Designing a nanobody against Bradyrhizobium LexA

The nanobody covers a mixed surface on the putative SOS-response repressor LexA from Bradyrhizobium: a nonpolar patch of leucine, phenylalanine and cysteine, bordered by exposed backbone and two short helical stretches bearing charged side chains. Every structure and every effect on binding described here is computed rather than measured.

Target sequence: MNQMSDKAAPGFTPKQGQYLAFIDAYTRVNRRPPAERDIKHYFGVTPPTVHQMILTLERAGFICRTPGASRSIQVLVAPEDLPILQDHYQPVKTSVSRY

Starting nanobody: EVQLVESGGGLVQAGGSLRLFCAASGFISDFYLVAWLRQAPGKRREWVAYILSDGRTNYADSVRDRFTISRDNAKNTVSLQMNSLKPEDTAIYFCAANDRRISYPLGRNEAWDHWGQGTQVTVSS

A model of the two together, with the target as the first chain:
């Protein structure tokens, strides 16, 4: 019987991929995970929006975190499956300071 | 060929406790991720607890504070202590493992390199 093996596509949405890529990149540069406020500032979204995405990623198993502990996020997705992080997610009126 | 074998399933009264074990033919410590998943009748399979190679653990919200996943490298097992069992915990419980970081959501079969055959847990009211 023909088994369909599909190993090419990651199982996360483009938006989820950007969050995962940011968390990975931030952690590599800063040697510690981002707090939710760092994620909020990068994506220009509200704190509840960030928190809901974090819960969604955790439920899918893409990240591990310790509830109640800041900066505890660990990305479980293989680095080669992460998308390229977009540098300018916010409008041009954002701070000139960027990573 | 890595083989995973679950044991410890059975019938238990609501409020009771049960401990599941997962034994591996290879070294359990060589996996990046070992998890327990469950599938209740008519429902999708869901992960309930996992342990990473570095010892970090996580739990689904529905079982947090009632279930504890542990790894014993000397006995080459991963176990799931299940306390305060409820009828909704009734399911076939599977041990699964992945050799490396994941590419798929943990609820999908493609996320896992190795599977056990499953063990039935039934919680009577």
């Amino acid at each position: 019987m023909n088994q369909m093996s599909d190993k090419a596509a990651p199982g996360f949405t483009p938006k989820q991929g950007q969050y995962l890529a940011f968390i990975d990149a931030y952690t590599r540069v800063n040697r510690r995970p981002p707090a939710e406020r760092d994620i909020k500032h990068y994506f220009g979204v509200t704190p509840p929006t960030v928190h809901q995405m974090i819960l969604t990623l955790e439920r899918a198993g893409f990240i591990c975190r310790t509830p109640g502990a800041s900066r505890s996020i660990q990305v479980l997705v293989a680095p080669e499956d992460l998308p390229i992080l977009q540098d300018h997610y916010q409008p041009v009126k954002t701070s000139v300071s960027r990573y | 060929e890595v083989q995973l074998v679950e044991s410890g399933g059975g019938l238990v009264q609501a409020g009771g406790s049960l401990r599941l074990f997962c034994a591996a033919s290879g070294f359990i410590s060589d996996f990046y991720l070992v998890a327990w998943l469950r599938q209740a009748p008519g429902k999708r399979r869901e992960w309930v607890a996992y342990i990473l190679s570095d010892g970090r653990t996580n739990y689904a919200d529905s079982v947090r504070d009632r279930f504890t996943i542990s790894r014993d490298n000397a006995k080459n097992t991963v176990s799931l202590q299940m306390n305060s069992l409820k009828p909704e915990d009734t399911a076939i419980y599977f041990c699964a493992a992945n050799d490396r970081r994941i590419s798929y959501p943990l609820g999908r079969n493609e996320a896992w390199d190795h599977w056990g055959q499953g063990t039935q847990v039934t919680v009577s009211s």

Residues are numbered sequentially along each chain, not by an antibody scheme. All edits are in the binder, and each candidate is made from, and compared with, the best design so far.

1. The edits are Asn58 to Pro in CDR2, and Arg101 to Lys and Ser103 to Asn in CDR3. Asn58 and Ser103 hydrogen-bond to target Glu58 and Asp81, respectively, while Arg101 lies along target Leu76, Val77 and Ala78. Predicted binding is weaker, so the starting design stays. Pro58 touches target Cys64 and Asn103 touches target Asp81, but both hydrogen bonds are gone, and Lys101 keeps only target Ala78. Any of these losses could contribute.

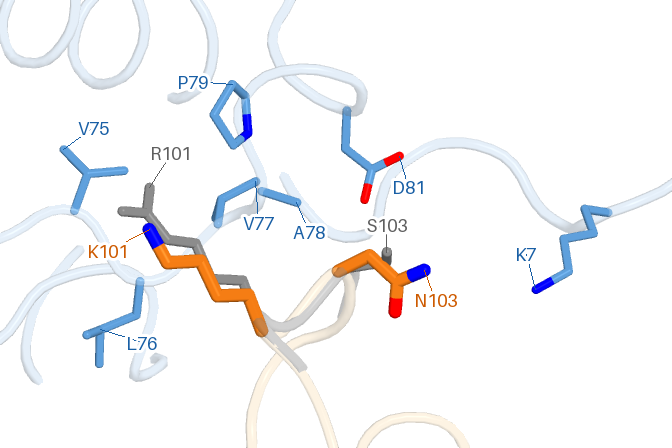
Arg101 to Lys and Ser103 to Asn near target Leu76, Ala78 and Asp81, with old side chains gray, new ones orange and target residues blue. Dashes in these pictures mark polar contacts in a single prediction; the text follows the consensus of the predictions, so the two can differ.

2. This candidate changes Asn58 to Gln, Arg101 to Phe and Ile102 to Tyr. The first two make the contacts just described, while Ile102 rests against target Phe62, Leu76 and Val77 and pairs its backbone with target Leu76 and Ala78. Predicted binding is far weaker, and the binder cannot be placed reliably. Two new aromatic rings may crowd this close-fitting stretch, though no edit is isolated.

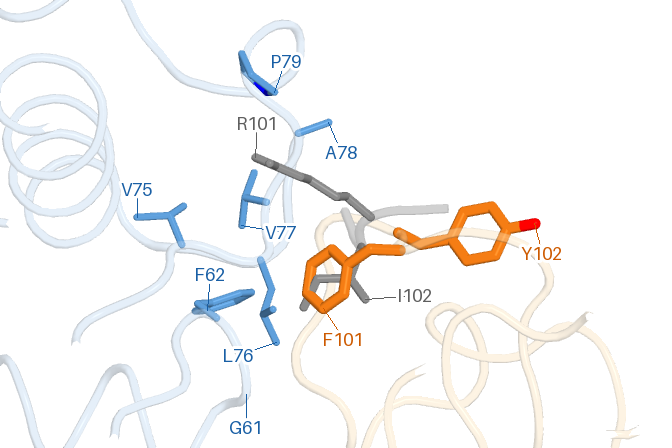
Arg101 to Phe and Ile102 to Tyr beside target Phe62, Leu76 and Val77.

3. Asp54 to His alters a CDR2 residue that only grazes target Gln74. Predicted binding is stronger, and the edit is carried forward. His54 is just as peripheral, but binder Arg64 and Arg100 gain salt bridges to target Glu58 and Glu80, respectively. Local contacts do not explain the gain; removing a negative charge may suit a site with several acidic residues.

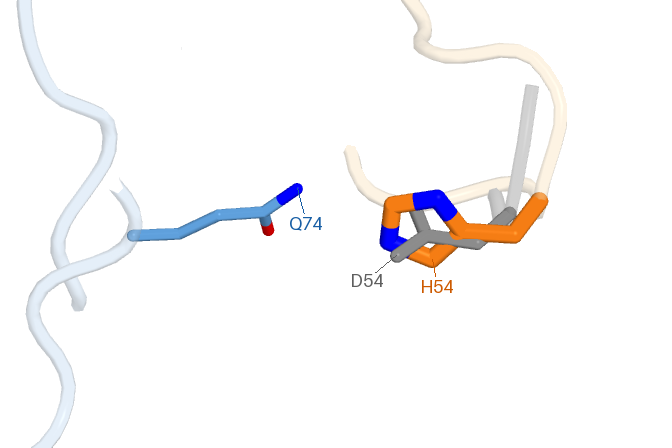
Asp54 to His beside target Gln74.

4. Tyr104 to Phe removes the hydroxyl from a CDR3 ring in faint contact with target Phe62. Predicted binding is essentially unchanged, and the edit is not kept. Phe104 meets target Ala8 while binder Arg100 loses its salt bridge, changes that may offset each other.

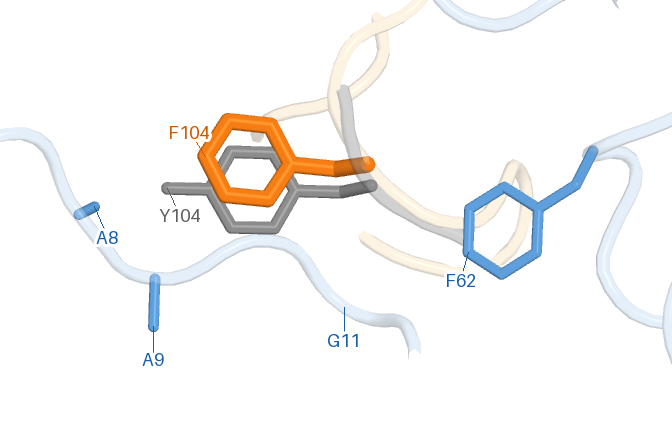
Tyr104 to Phe near target Ala8, Gly11 and Phe62.

5. Tyr50 to Trp in CDR2 accompanies Arg100 to Tyr and Arg101 to Val. Tyr50 sits against target Cys64 and Leu76, Arg100 pairs with target Glu80, and Arg101 covers target Leu76 to Ala78. The result is much weaker predicted binding, with no dependable arrangement of the complex. The bulkier ring and the loss of two long, positive side chains are both plausible causes.

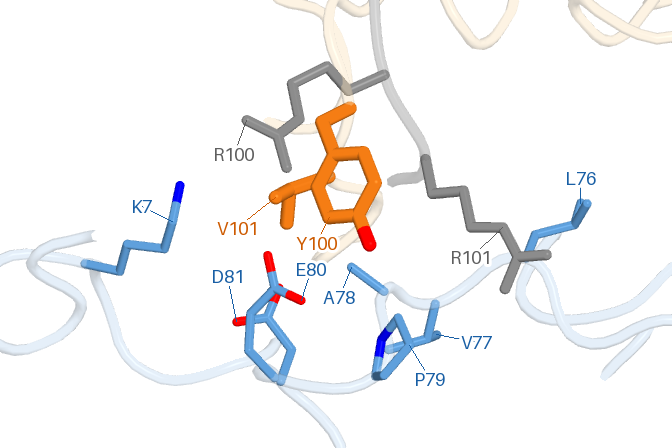
Arg100 to Tyr and Arg101 to Val near target Leu76, Ala78 and Glu80.

6. The edits are Arg56 to Gly, Arg101 to Gln and Leu106 to Val. In CDR2, Arg56 touches target Cys64 and hydrogen-bonds to target Thr66, Gln74 and the Ser72 backbone. In CDR3, Arg101 covers target Leu76 to Ala78, and Leu106 meets target Ala60 and Gly61. Predicted binding is far weaker, and the binder's position becomes uncertain. Glycine cannot replace arginine's hydrogen bonds, but the other edits may matter as much.

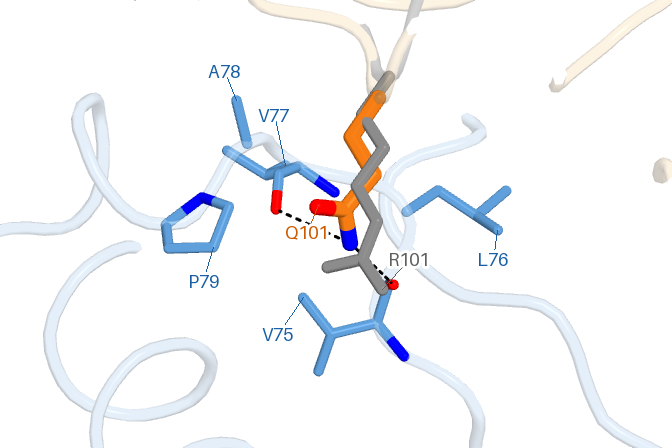
Arg101 to Gln beside target Leu76, Val77 and Ala78.

7. This candidate combines Tyr50 to Arg, Thr57 to Tyr and Arg101 to Asp. Tyr50 and Arg101 both contact target Leu76, and Thr57 brushes target Cys64. Predicted binding weakens sharply, leaving no trustworthy contacts to inspect. Placing new charged groups against a nonpolar patch may be costly, because they must shed water.

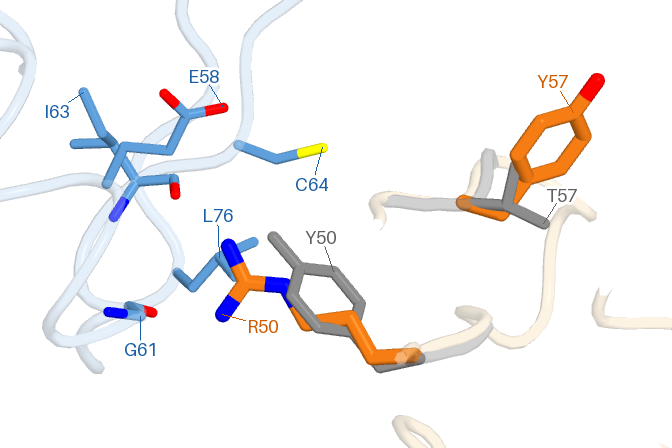
Tyr50 to Arg and Thr57 to Tyr, overlaid on the earlier design's pose near target Cys64 and Leu76.

8. Ser103 to Arg lengthens the CDR3 residue that hydrogen-bonds to target Asp81. Predicted binding is stronger, and Arg103 joins His54 in the best design so far. Arginine lies against target Asp81, forms a salt bridge with it and makes a backbone hydrogen bond to target Gly11. These gains appear to outweigh the loss of binder Arg100's salt bridge and of the bond from Ile102 to target Ala78.

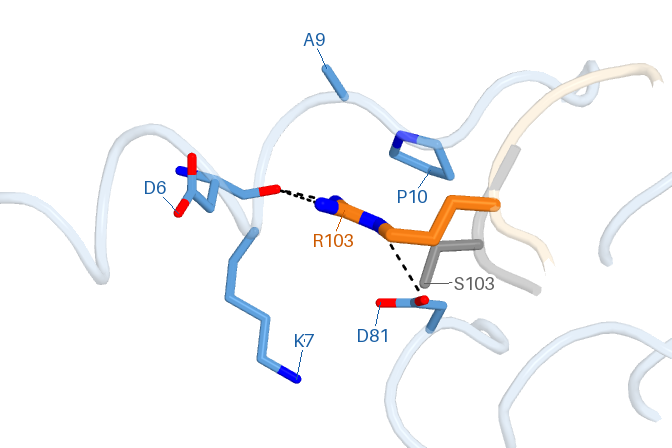
Ser103 to Arg near target Lys7, Pro10 and Asp81.

9. Leu106 to Val is now made alone. Leucine rests on target Gly61 and shares a backbone hydrogen bond with target Ala60. Predicted binding is far weaker. Both contacts survive, while binder Asn58 loses its bond to target Glu58 and His54 gains one to target Gln74. This hardly explains so large an effect; valine's branching next to the backbone may strain the loop.

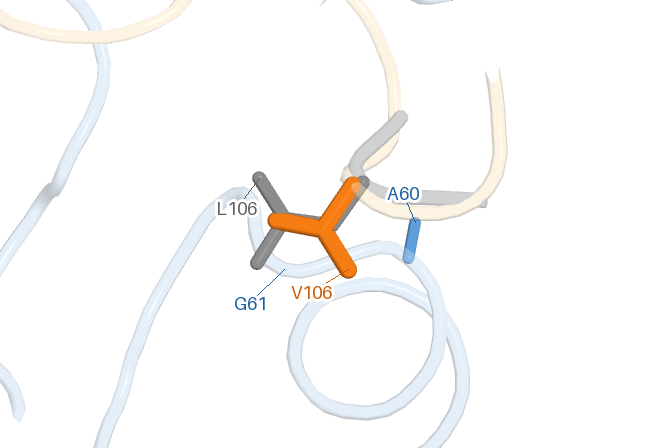
Leu106 to Val beside target Ala60 and Gly61.

10. His54 to Tyr, Tyr104 to Ser and Leu106 to Lys come together. His54 skims target Gln74, Tyr104 now touches target Gly11 and hydrogen-bonds to the target's Ala9 backbone, and Leu106 covers target Gly61. Much weaker predicted binding follows, without a well-defined complex. Replacing two largely nonpolar CDR3 side chains with polar ones may undermine packing, although the three effects cannot be separated.

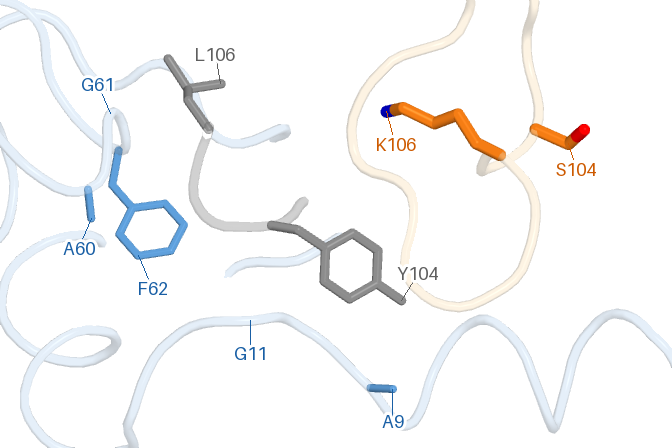
Tyr104 to Ser and Leu106 to Lys, overlaid on the earlier design's pose near target Ala9, Gly11 and Gly61.

11. Tyr32 to His changes a CDR1 residue in light contact with target Gln74, Val75 and Leu76. Predicted binding is far weaker. His32 grazes only target Leu76, and binder Arg101 loses contact with target Leu76 and Val77. The larger, less polar ring may therefore help hold CDR3 in place.

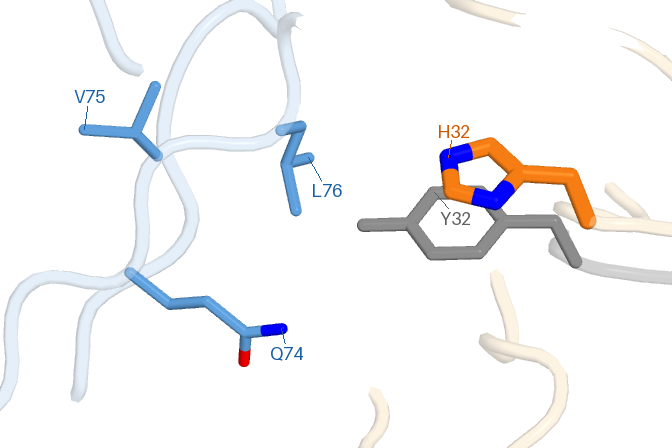
Tyr32 to His near target Gln74, Val75 and Leu76.

12. His54 to Asp restores the starting residue where histidine just reaches target Gln74. Predicted binding becomes weaker, so His54 stays. Aspartate makes the same marginal contact, which leaves the difference unexplained, but the result agrees with candidate 3 in suggesting that negative charge is unfavorable here.

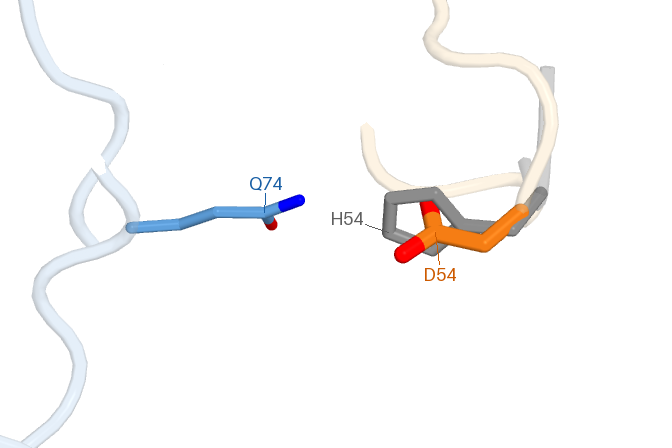
His54 to Asp beside target Gln74.

13. Leu106 to Ile puts an isomer in place of the leucine that meets target Ala60 and Gly61. The candidate has far weaker predicted binding, although both contacts persist. Isoleucine shares leucine's size but branches at the beta carbon, as valine does, so shape is a likelier cause than lost bulk.

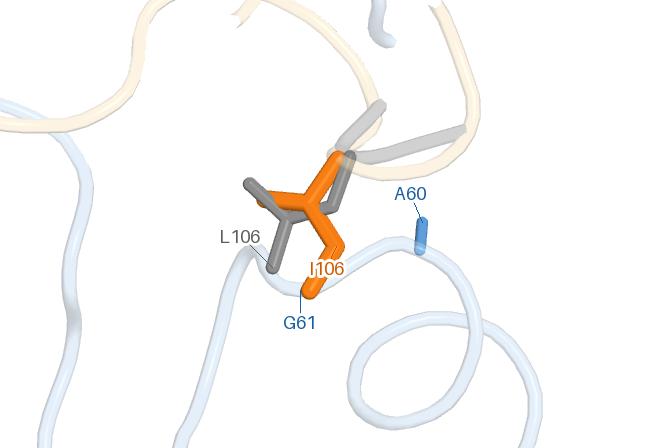
Leu106 to Ile beside target Ala60 and Gly61.

14. The edits are Leu52 to Val, Arg56 to Lys and Tyr104 to Thr. Leu52 in CDR2 contacts target Leu76, Arg56 bonds to target Thr66, Ser72 and Gln74, and Tyr104 meets target Ala9 and Gly11. Predicted binding is much weaker, and no reliable placement emerges. All three side chains shrink, and lysine lacks arginine's broad hydrogen-bonding group, so several losses may add up.

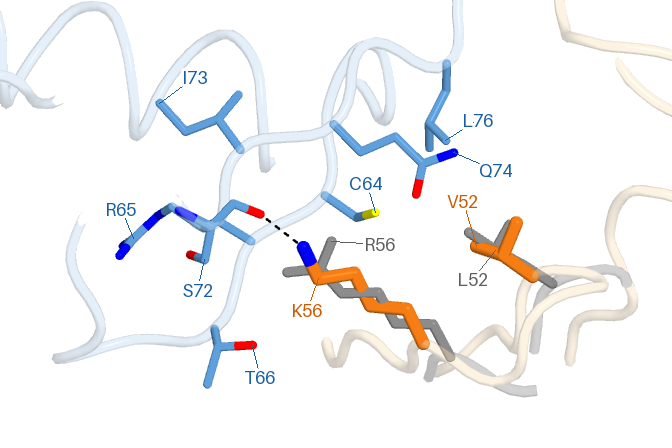
Leu52 to Val and Arg56 to Lys near target Thr66, Ser72, Gln74 and Leu76.

15. The edits are Asp30 to Ser, Tyr32 to Phe and Tyr104 to Phe. In CDR1, Asp30 has no lasting target contact and Tyr32 brushes target Gln74 to Leu76; Tyr104 meets target Ala9 and Gly11. Predicted binding is stronger, and all three edits are kept. Phe32 settles against target Leu76 and Phe104 against target Ala8 and Gly11, while Ser30 gains no steady partner. Binder Arg103 now lies near target Lys7, a potentially repulsive pairing. Better nonpolar packing or reduced negative charge may explain the gain, but no single edit can be credited; Phe104 alone made little difference in candidate 4.

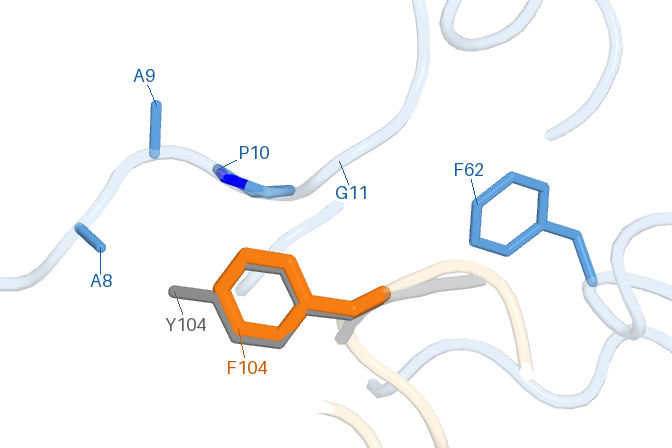
Tyr104 to Phe near target Ala8, Ala9 and Gly11.

16. Arg103 to Ser shortens a residue that forms a salt bridge with target Asp81, touches target Lys7 and bonds to the backbone of target Ala8 and Gly11. Predicted binding is weaker, so arginine stays. Serine keeps the Gly11 backbone bond and hydrogen-bonds to Asp81, suggesting that arginine's advantage comes from its reach and charge, despite the nearby lysine.

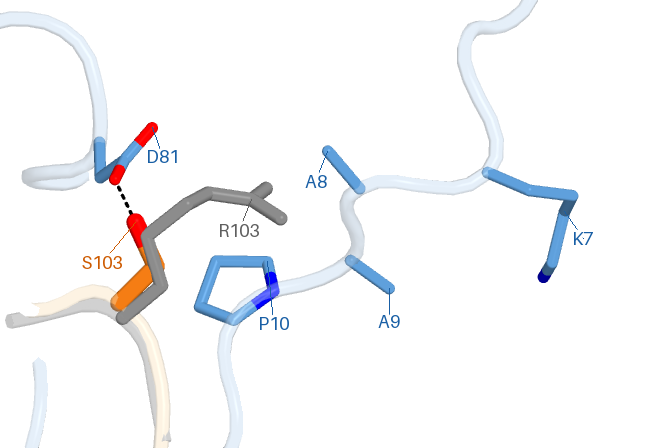
Arg103 to Ser near target Lys7, Ala8 and Asp81.

The best design overall is candidate 15, which carries Asp30 to Ser, Tyr32 to Phe, Asp54 to His, Ser103 to Arg and Tyr104 to Phe. Its predicted binding is far stronger than that of the starting design, and its interface is modelled with confidence.

Final nanobody: EVQLVESGGGLVQAGGSLRLFCAASGFISSFFLVAWLRQAPGKRREWVAYILSHGRTNYADSVRDRFTISRDNAKNTVSLQMNSLKPEDTAIYFCAANDRRIRFPLGRNEAWDHWGQGTQVTVSS

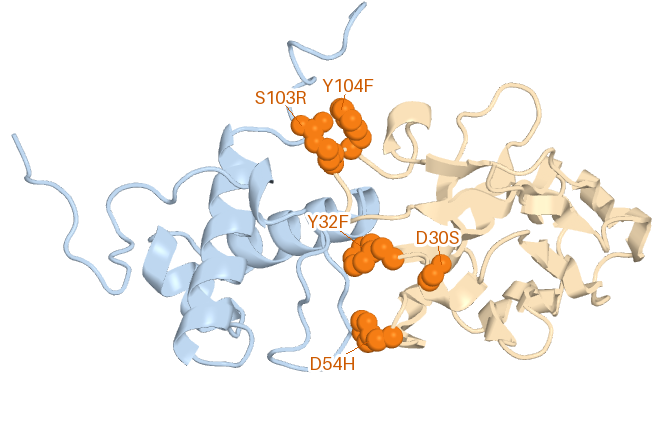
The whole final complex, with the target pale blue, the binder pale orange and side chains that differ from the start as orange spheres.

The predictions favor a binder that surrounds target Leu76 with nonpolar surface, supplied by Phe32, Tyr50, Leu52, Ile102 and the long side chain of Arg101. Binder Phe104 and Pro105 extend the packing to target Gly11, while Ile102 and Leu106 pair with the target's backbone. Around this core, the favored design uses arginines: Arg103 for target Asp81, Arg100 for target Glu80, Arg64 for target Glu58, and Arg56 for target Thr66, Ser72 and Gln74. Of these four, only Arg103 is tested by single edits.

In the binder, the predictions disfavor beta-branched residues at 106, histidine at 32, aspartate at 54 and a return to serine at 103. Every candidate that replaces Tyr50, Arg56 or Arg101 also has weaker predicted binding, so these are prudent to keep, although each is changed only alongside other residues.